Mutations in a nanobody designed against a Bacillota anti-sigma factor antagonist

Target, an anti-sigma factor antagonist from Bacillota: MEQNMEEYAIIDNYLCIKMPQEVDHHGAAGIRECADRLILDDKVKNIVFDFENTTFMDSSGLGIIIGRYRKISCFGGKVYAINTSERINRILKASGMSAIIEILA

Starting binder, a nanobody (VHH): QVQLVETGGGLVQPGGSLRLSCTASGFTYDFIIDNWVRQAPGKGLEWLSGIAVEGGGTSYADSVKGRFTISRDNAKNTLYLQMNSLQPDDTAVYFCARLSVLESPRYYDTRDYWGQGTQVTVSS

Folding the sequences together gives this model.
Amino acid sequence: MEQNMEEYAIIDNYLCIKMPQEVDHHGAAGIRECADRLILDDKVKNIVFDFENTTFMDSSGLGIIIGRYRKISCFGGKVYAINTSERINRILKASGMSAIIEILA
Amino acid sequence: QVQLVETGGGLVQPGGSLRLSCTASGFTYDFIIDNWVRQAPGKGLEWLSGIAVEGGGTSYADSVKGRFTISRDNAKNTLYLQMNSLQPDDTAVYFCARLSVLESPRYYDTRDYWGQGTQVTVSS
Repeated sequence: MEQNMEEYAIIDNYLCIKMPQEVDHHGAAGIRECADRLILDDKVKNIVFDFENTTFMDSSGLGIIIGRYRKISCFGGKVYAINTSERINRILKASGMSAIIEILA
Repeated sequence: QVQLVETGGGLVQPGGSLRLSCTASGFTYDFIIDNWVRQAPGKGLEWLSGIAVEGGGTSYADSVKGRFTISRDNAKNTLYLQMNSLQPDDTAVYFCARLSVLESPRYYDTRDYWGQGTQVTVSS
């Protein structure tokens, strides 16, 4: 597993995920597995995707965000994106992701 | 498979209103975000608004916020865009687009689908 637990932090009821430089098919699979395991903890209600290091994202990456949104929204939780570059922000908006996640500056 | 068809375009005077419809056929995916996107003559694509089929969350581009309203009738699998206070700058081909996600424990796939577009012309 290339993902390590340093990229994941649980603060109160927020799961904070530091996204890789390229959020694509290969990187996304590890995130899917680790995030789903952590969401099963009964204290996670909200998710923050941190794009500080992210320069590229494709449809596989969008699917990971959508899938985690579906899981957390069953608990009434919210999903946020932080530290998005202009390119990542444009990708998220052009895909309609603003309908399900809140992009914070 | 999935087919998206826009209707409701046409010629309207400045300040007028139009309601666009987009009917989808074929349901094979678990999660859907529907979007309206437009392309003005000689310009690139401009995302306008999106709606999540589950939960009904919506979002709008600043350029149309307050004037345009996205909605869905889930029973009819139909997406709508109510456009008010139209101006010549709103002249464009309007597309509906769908982001569909299929996910199970062993599989996921994300696909974009686009309609063919409907022309909206705002002119006196």

The site was mostly helical. Target Leu62, Ile66, Tyr69, Met97 and Ile100 offered hydrophobic surface, and target Arg32, Arg68 and Arg70 carried positive charge. The starting binder engaged it through all three CDR loops and framework Trp47. Residues are numbered sequentially along each chain, not by an antibody scheme.

No design was made or assayed; all structures and binding effects were computed. Each mutation was applied to the best binder so far, called the working design.

Design 1. The binder was altered by p.Pro105Asp in CDR3, where the proline had grazed target Arg32. Its predicted grip was thereby loosened, and the mutation was dropped. Asp105 formed a backbone hydrogen bond to target Arg32, and binder Asp30 gained a salt bridge with target Arg70. These gains did not explain the decline, though losing proline may have made the loop more flexible.

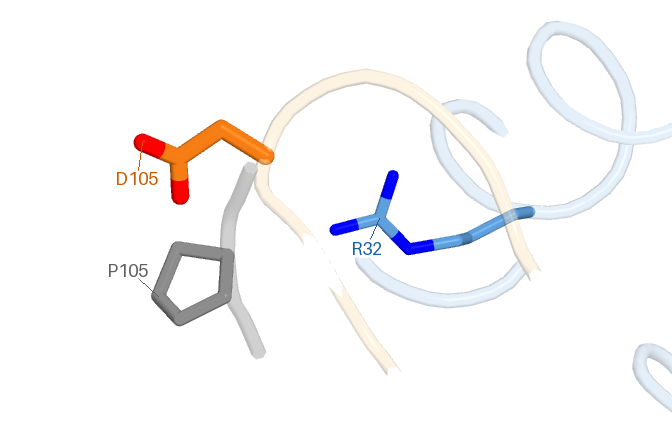
Binder p.Pro105Asp beside target Arg32, with the old side chain gray, the new one orange and the target blue. Here and below, any dashes link polar atoms that lie close in one sampled model; the text follows the consensus of the predictions, so the two can differ.

Design 2. In CDR1, p.Asn35Ser shortened a residue in slight contact with target Ser95 and Gly96. Predicted binding was far worse than that of the working design. The binder could not be placed reliably, so the cause was unclear; asparagine may have supported the local structure.

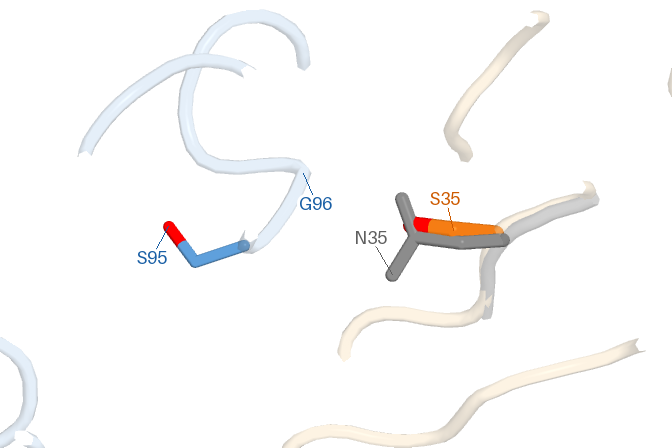
Binder p.Asn35Ser with target Ser95 and Gly96.

Design 3. The mutation p.Ile33Thr replaced a CDR1 residue lying against target Gly96, Met97 and Ile100. There was reason to expect much weaker binding. No dependable model of the complex emerged. A smaller, polar side chain probably suited this largely nonpolar patch poorly.

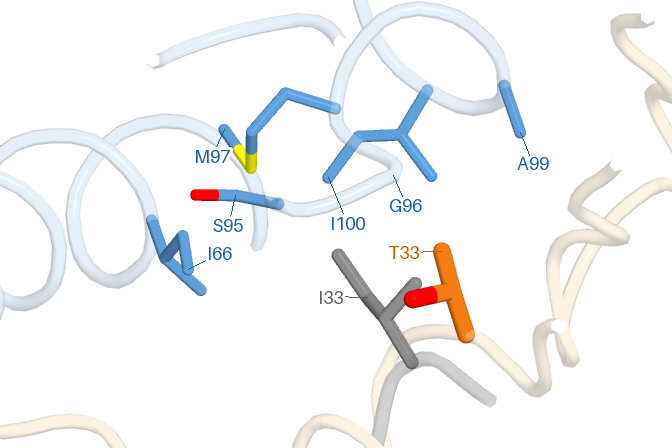
Binder p.Ile33Thr with target Gly96, Met97 and Ile100.

Design 4. In CDR2, p.Gly57Trp put a bulky ring where glycine had brushed target Ala99. The computed effect on binding was strongly detrimental. The bound arrangement was uncertain, perhaps because tryptophan did not fit or the loop needed glycine's backbone freedom.

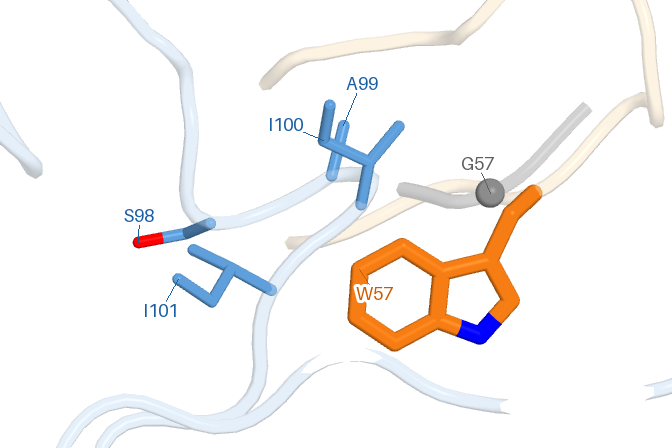
Binder p.Gly57Trp with target Ser98, Ala99 and Ile100.

Design 5. The binder was altered by p.Tyr108Glu in CDR3. The tyrosine had rested on target Arg32, Ser60, Gly63 and Ile64 and hydrogen-bonded to the Ser60 backbone. The predicted grip was tightened, and this became the working design. Glu108 gave up target Ser60 and Ile64 but formed salt bridges with target Arg32 and Arg68, suggesting that complementary charge was worth more here than aromatic packing. Nearby, binder Pro105 and Asp109 gained hydrogen bonds to target Arg32 and Ser59, respectively, while binder Glu103 released Arg32.

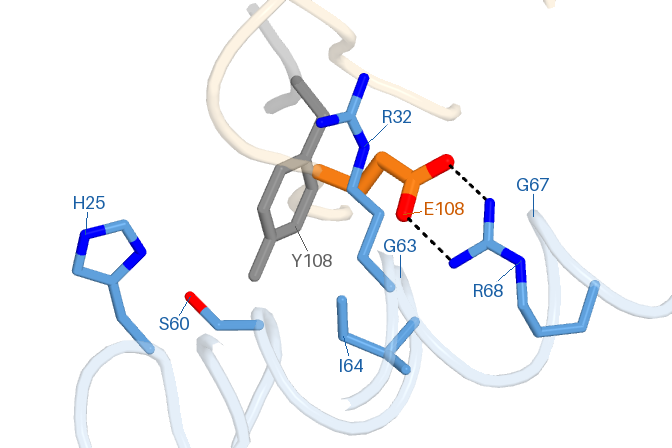
Binder p.Tyr108Glu with target Arg32, Ser60, Gly63 and Arg68.

Design 6. In CDR3, p.Tyr107Gly removed a ring that had leaned on target His25. Modelled binding was worse than that of the working design. Glycine only skimmed target Arg32, and binder Pro105 lost its hydrogen bond to that residue. Lost packing and a looser loop probably outweighed new CDR2 contacts with target Tyr69 and Ala99.

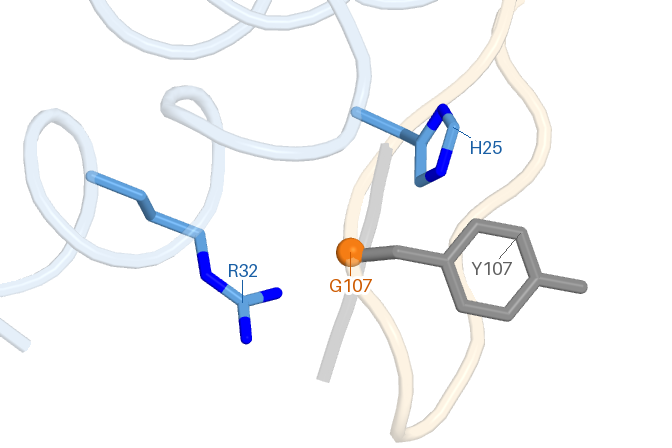
Binder p.Tyr107Gly with target His25 and Arg32.

Design 7. The mutation p.Thr110Val exchanged a hydroxyl for a methyl in CDR3. The threonine had touched target Leu62 and hydrogen-bonded to the backbone of target Ser59. There was reason to expect stronger binding, and the mutation was kept. Val110 lay against target Ser59 without those bonds, binder Asp109 lost its hold on the same serine, and binder Asp30 gained a backbone hydrogen bond to target Arg70. A nonpolar group of similar size may have been easier to bury.

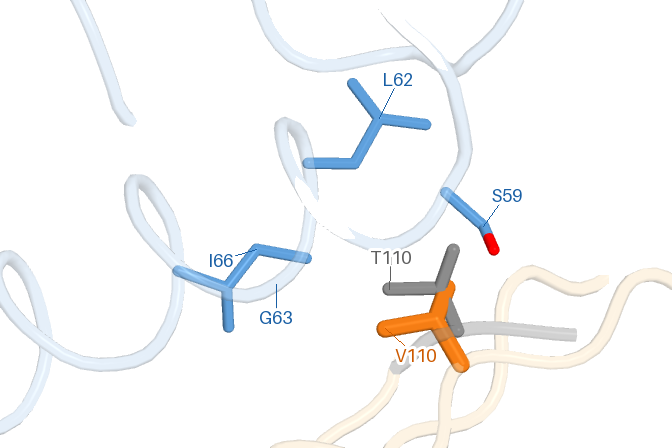
Binder p.Thr110Val with target Ser59 and Leu62.

Design 8. In CDR3, p.Glu108Asp shortened the acid that had paired with target Arg32 and Arg68 and contacted Gly63. The predicted effect on binding was strongly detrimental. Asp108 kept only the salt bridge with target Arg32, implying that reach mattered as well as charge.

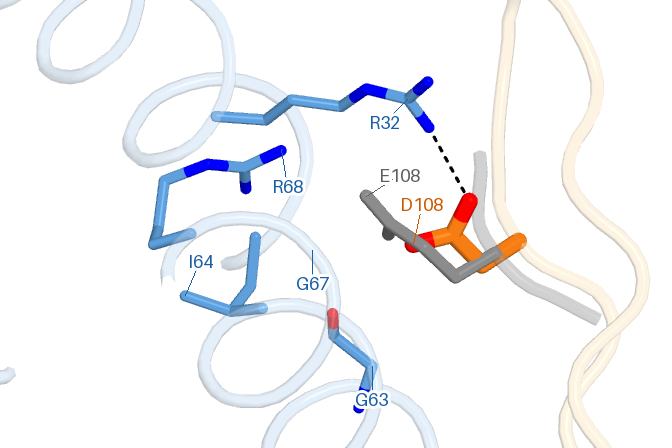
Binder p.Glu108Asp with target Arg32, Gly63 and Arg68.

Design 9. The binder was altered by p.Val101Leu in CDR3, where valine had contacted target Ile66. Its modelled grip was loosened. Leucine found no partner beyond that isoleucine, and binder Glu108 lost its salt bridge with target Arg32. The added bulk may have shifted the loop without a compensating contact.

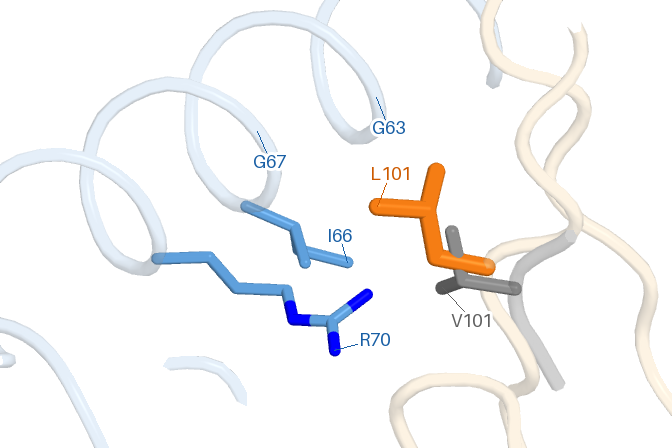
Binder p.Val101Leu with target Gly63, Ile66, Gly67 and Arg70.

Design 10. In CDR2, p.Ala52Arg replaced a small residue lightly touching target Ala99 and Ile100. Predicted binding was far worse than that of the working design. No reliable complex was obtained. A long, charged side chain was probably hard to accommodate beside these nonpolar residues.

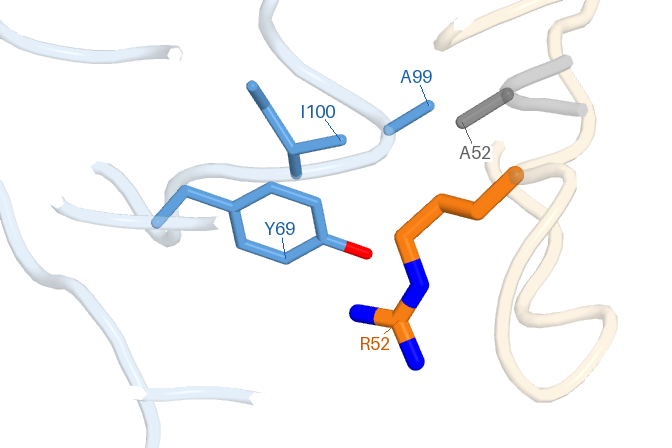
Binder p.Ala52Arg with target Tyr69, Ala99 and Ile100.

Design 11. The mutation p.Ala52Trp replaced the same alanine, at the fringe of target Ala99 and Ile100. Much weaker binding was to be expected. Trp52 settled against target Tyr69 and Ile100, but binder Phe31 lost both. Tryptophan apparently displaced it, and the arginine result likewise suggested limited room.

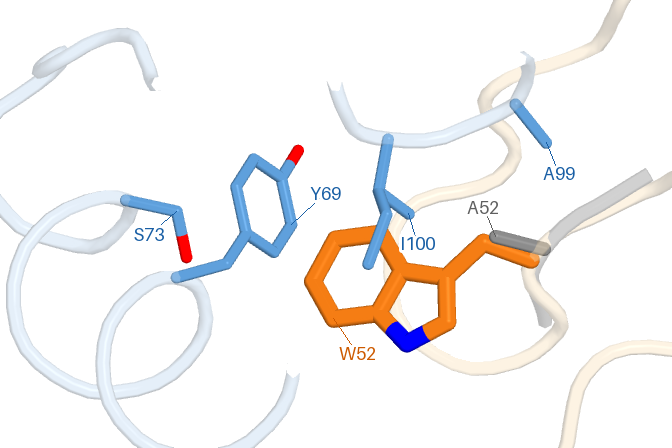
Binder p.Ala52Trp with target Tyr69, Ala99 and Ile100.

Design 12. In CDR3, p.Val101Tyr introduced an aromatic ring where valine had met only target Ile66. The computed effect on binding was favorable, and the mutation joined the working design. Tyr101 spread across target Gly63, Ile66, Gly67 and Arg70. Binder Leu99 and Val110 also reached target Leu62, although binder Asp30 lost its bond to Arg70. The two target glycines probably left a shallow surface that a flat ring covered better than valine or leucine.

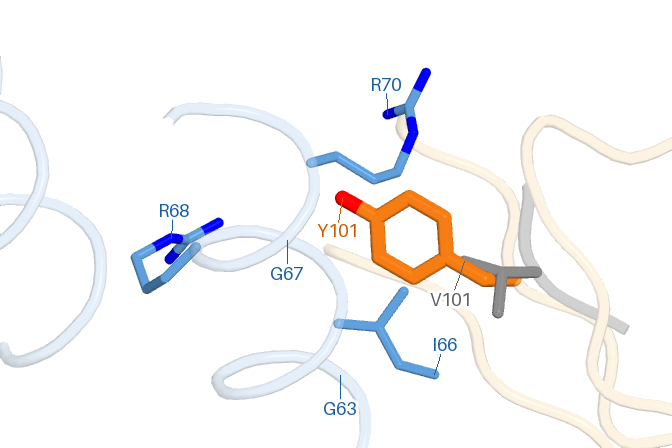
Binder p.Val101Tyr with target Gly63, Ile66, Gly67 and Arg70.

Design 13. The binder was altered by p.Gly56Val in CDR2, where glycine had made marginal contact with target Tyr69 and Ala99. Its predicted grip stayed about as it was, and the mutation was not kept. Val56 had no persistent target contact, and binder Gly57 lost a backbone hydrogen bond with target Ala99. The valine may have pointed away from the interface.

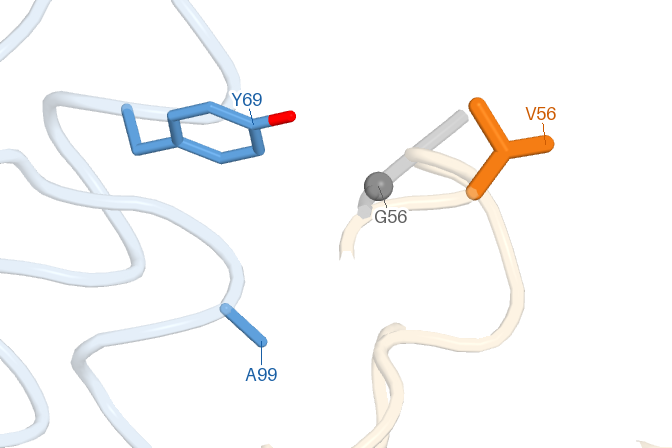
Binder p.Gly56Val with target Tyr69 and Ala99.

Design 14. In CDR3, p.Val110Leu enlarged a residue seated on target Ser59 and Leu62. Modelled binding was far worse than that of the working design. Leucine kept both contacts, but binder Leu99 lost target Leu62, suggesting that the larger side chain crowded its neighbor.

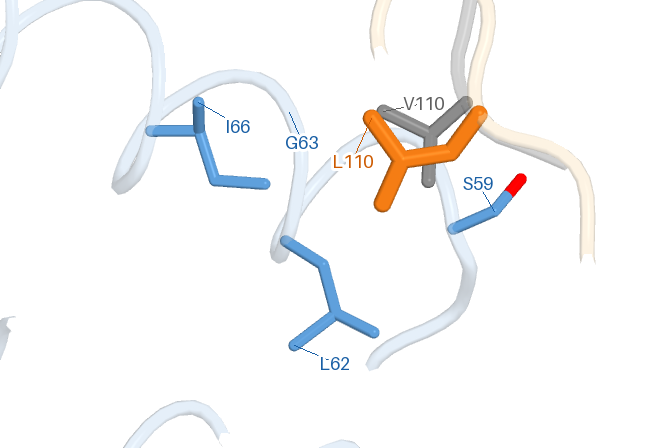
Binder p.Val110Leu with target Ser59, Leu62 and Ile66.

Design 15. The mutation p.Val110Gly removed the same side chain from target Ser59 and Leu62. There was reason to expect much weaker binding. Gly110 made only a backbone hydrogen bond with target Ser59, binder Leu99 moved from target Leu62 to Ile66, and several polar contacts rearranged. Together with threonine and leucine, this pointed to a nonpolar space of about valine's size.

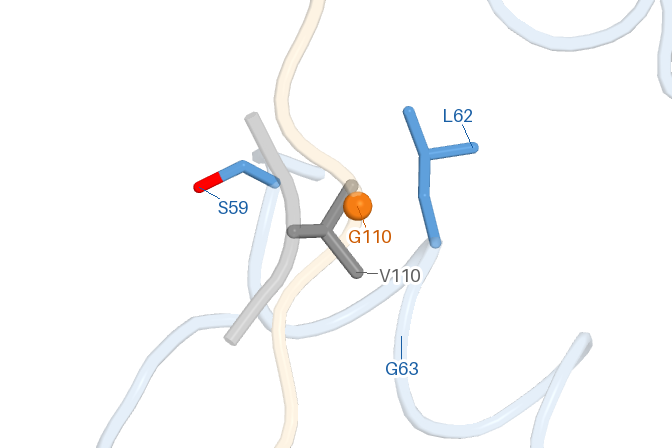
Binder p.Val110Gly with target Ser59, Leu62 and Gly63.

Design 16. In CDR3, p.Tyr101Ser removed the ring covering target Gly63, Ile66, Gly67 and Arg70. The predicted effect on binding was strongly detrimental. Serine retained only target Ile66, and binder Val110 lost target Leu62. New salt bridges from binder Glu54 and Glu103 to target Arg70 and Arg68, respectively, apparently could not replace the broad packing.

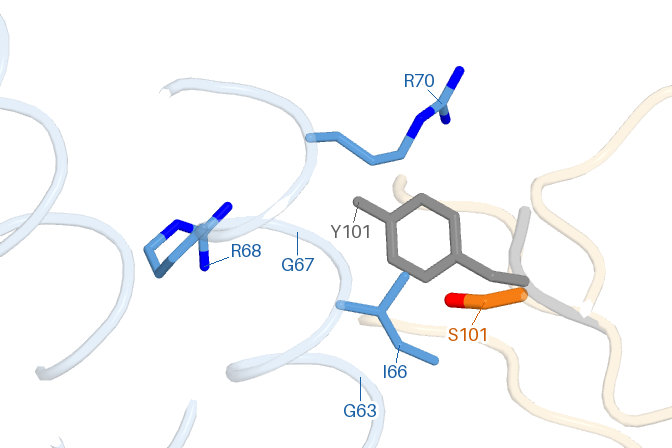
Binder p.Tyr101Ser with target Gly63, Ile66, Gly67 and Arg70.

Design 17. The binder was altered by p.Phe31Leu in CDR1, where the ring had nestled among target Ile66, Tyr69, Arg70 and Ile100. Its predicted grip was greatly loosened. Leu31 held no stable target contact, and binder Gly57 and Leu99 lost their contacts with target Ala99 and Leu62, respectively. Hydrophobicity without the ring's size and shape seemed insufficient.

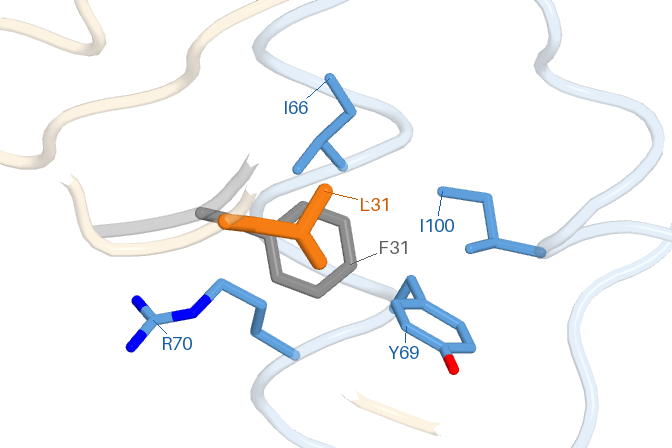
Binder p.Phe31Leu with target Ile66, Tyr69, Arg70 and Ile100.

Design 12 was the best overall. It carried p.Tyr108Glu, p.Thr110Val and p.Val101Tyr, all in CDR3, and was predicted to bind far better than the starting binder.

Final binder: QVQLVETGGGLVQPGGSLRLSCTASGFTYDFIIDNWVRQAPGKGLEWLSGIAVEGGGTSYADSVKGRFTISRDNAKNTLYLQMNSLQPDDTAVYFCARLSYLESPRYEDVRDYWGQGTQVTVSS

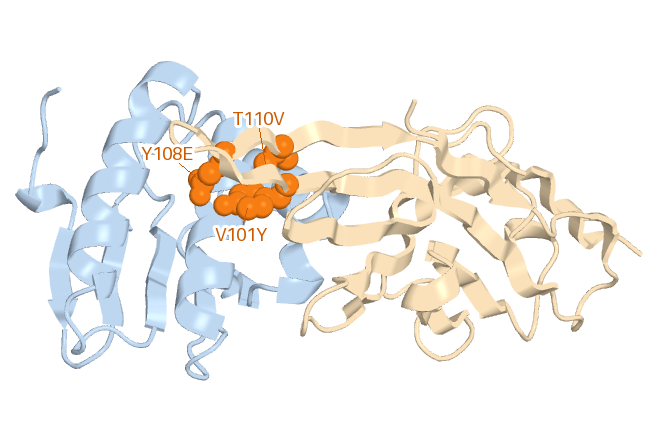
The final complex, with the target pale blue, the binder pale orange and the mutated side chains as orange spheres.

The predictions favored aromatic rings at binder positions 31 and 101, with phenylalanine against target Tyr69 and Ile100 and tyrosine across target Gly63, Ile66 and Gly67. They also favored nonpolar isoleucine at binder position 33, by target Met97, and a valine-sized nonpolar residue at 110, sharing target Leu62 with binder Leu99. At binder position 108, they preferred an acid with glutamate's reach toward target Arg32 and Arg68. They disfavored bulk at binder Ala52 and Gly57, and the replacements tried at binder Asn35, Pro105 and Tyr107, indicating that little contact with the target did not make a position free to change.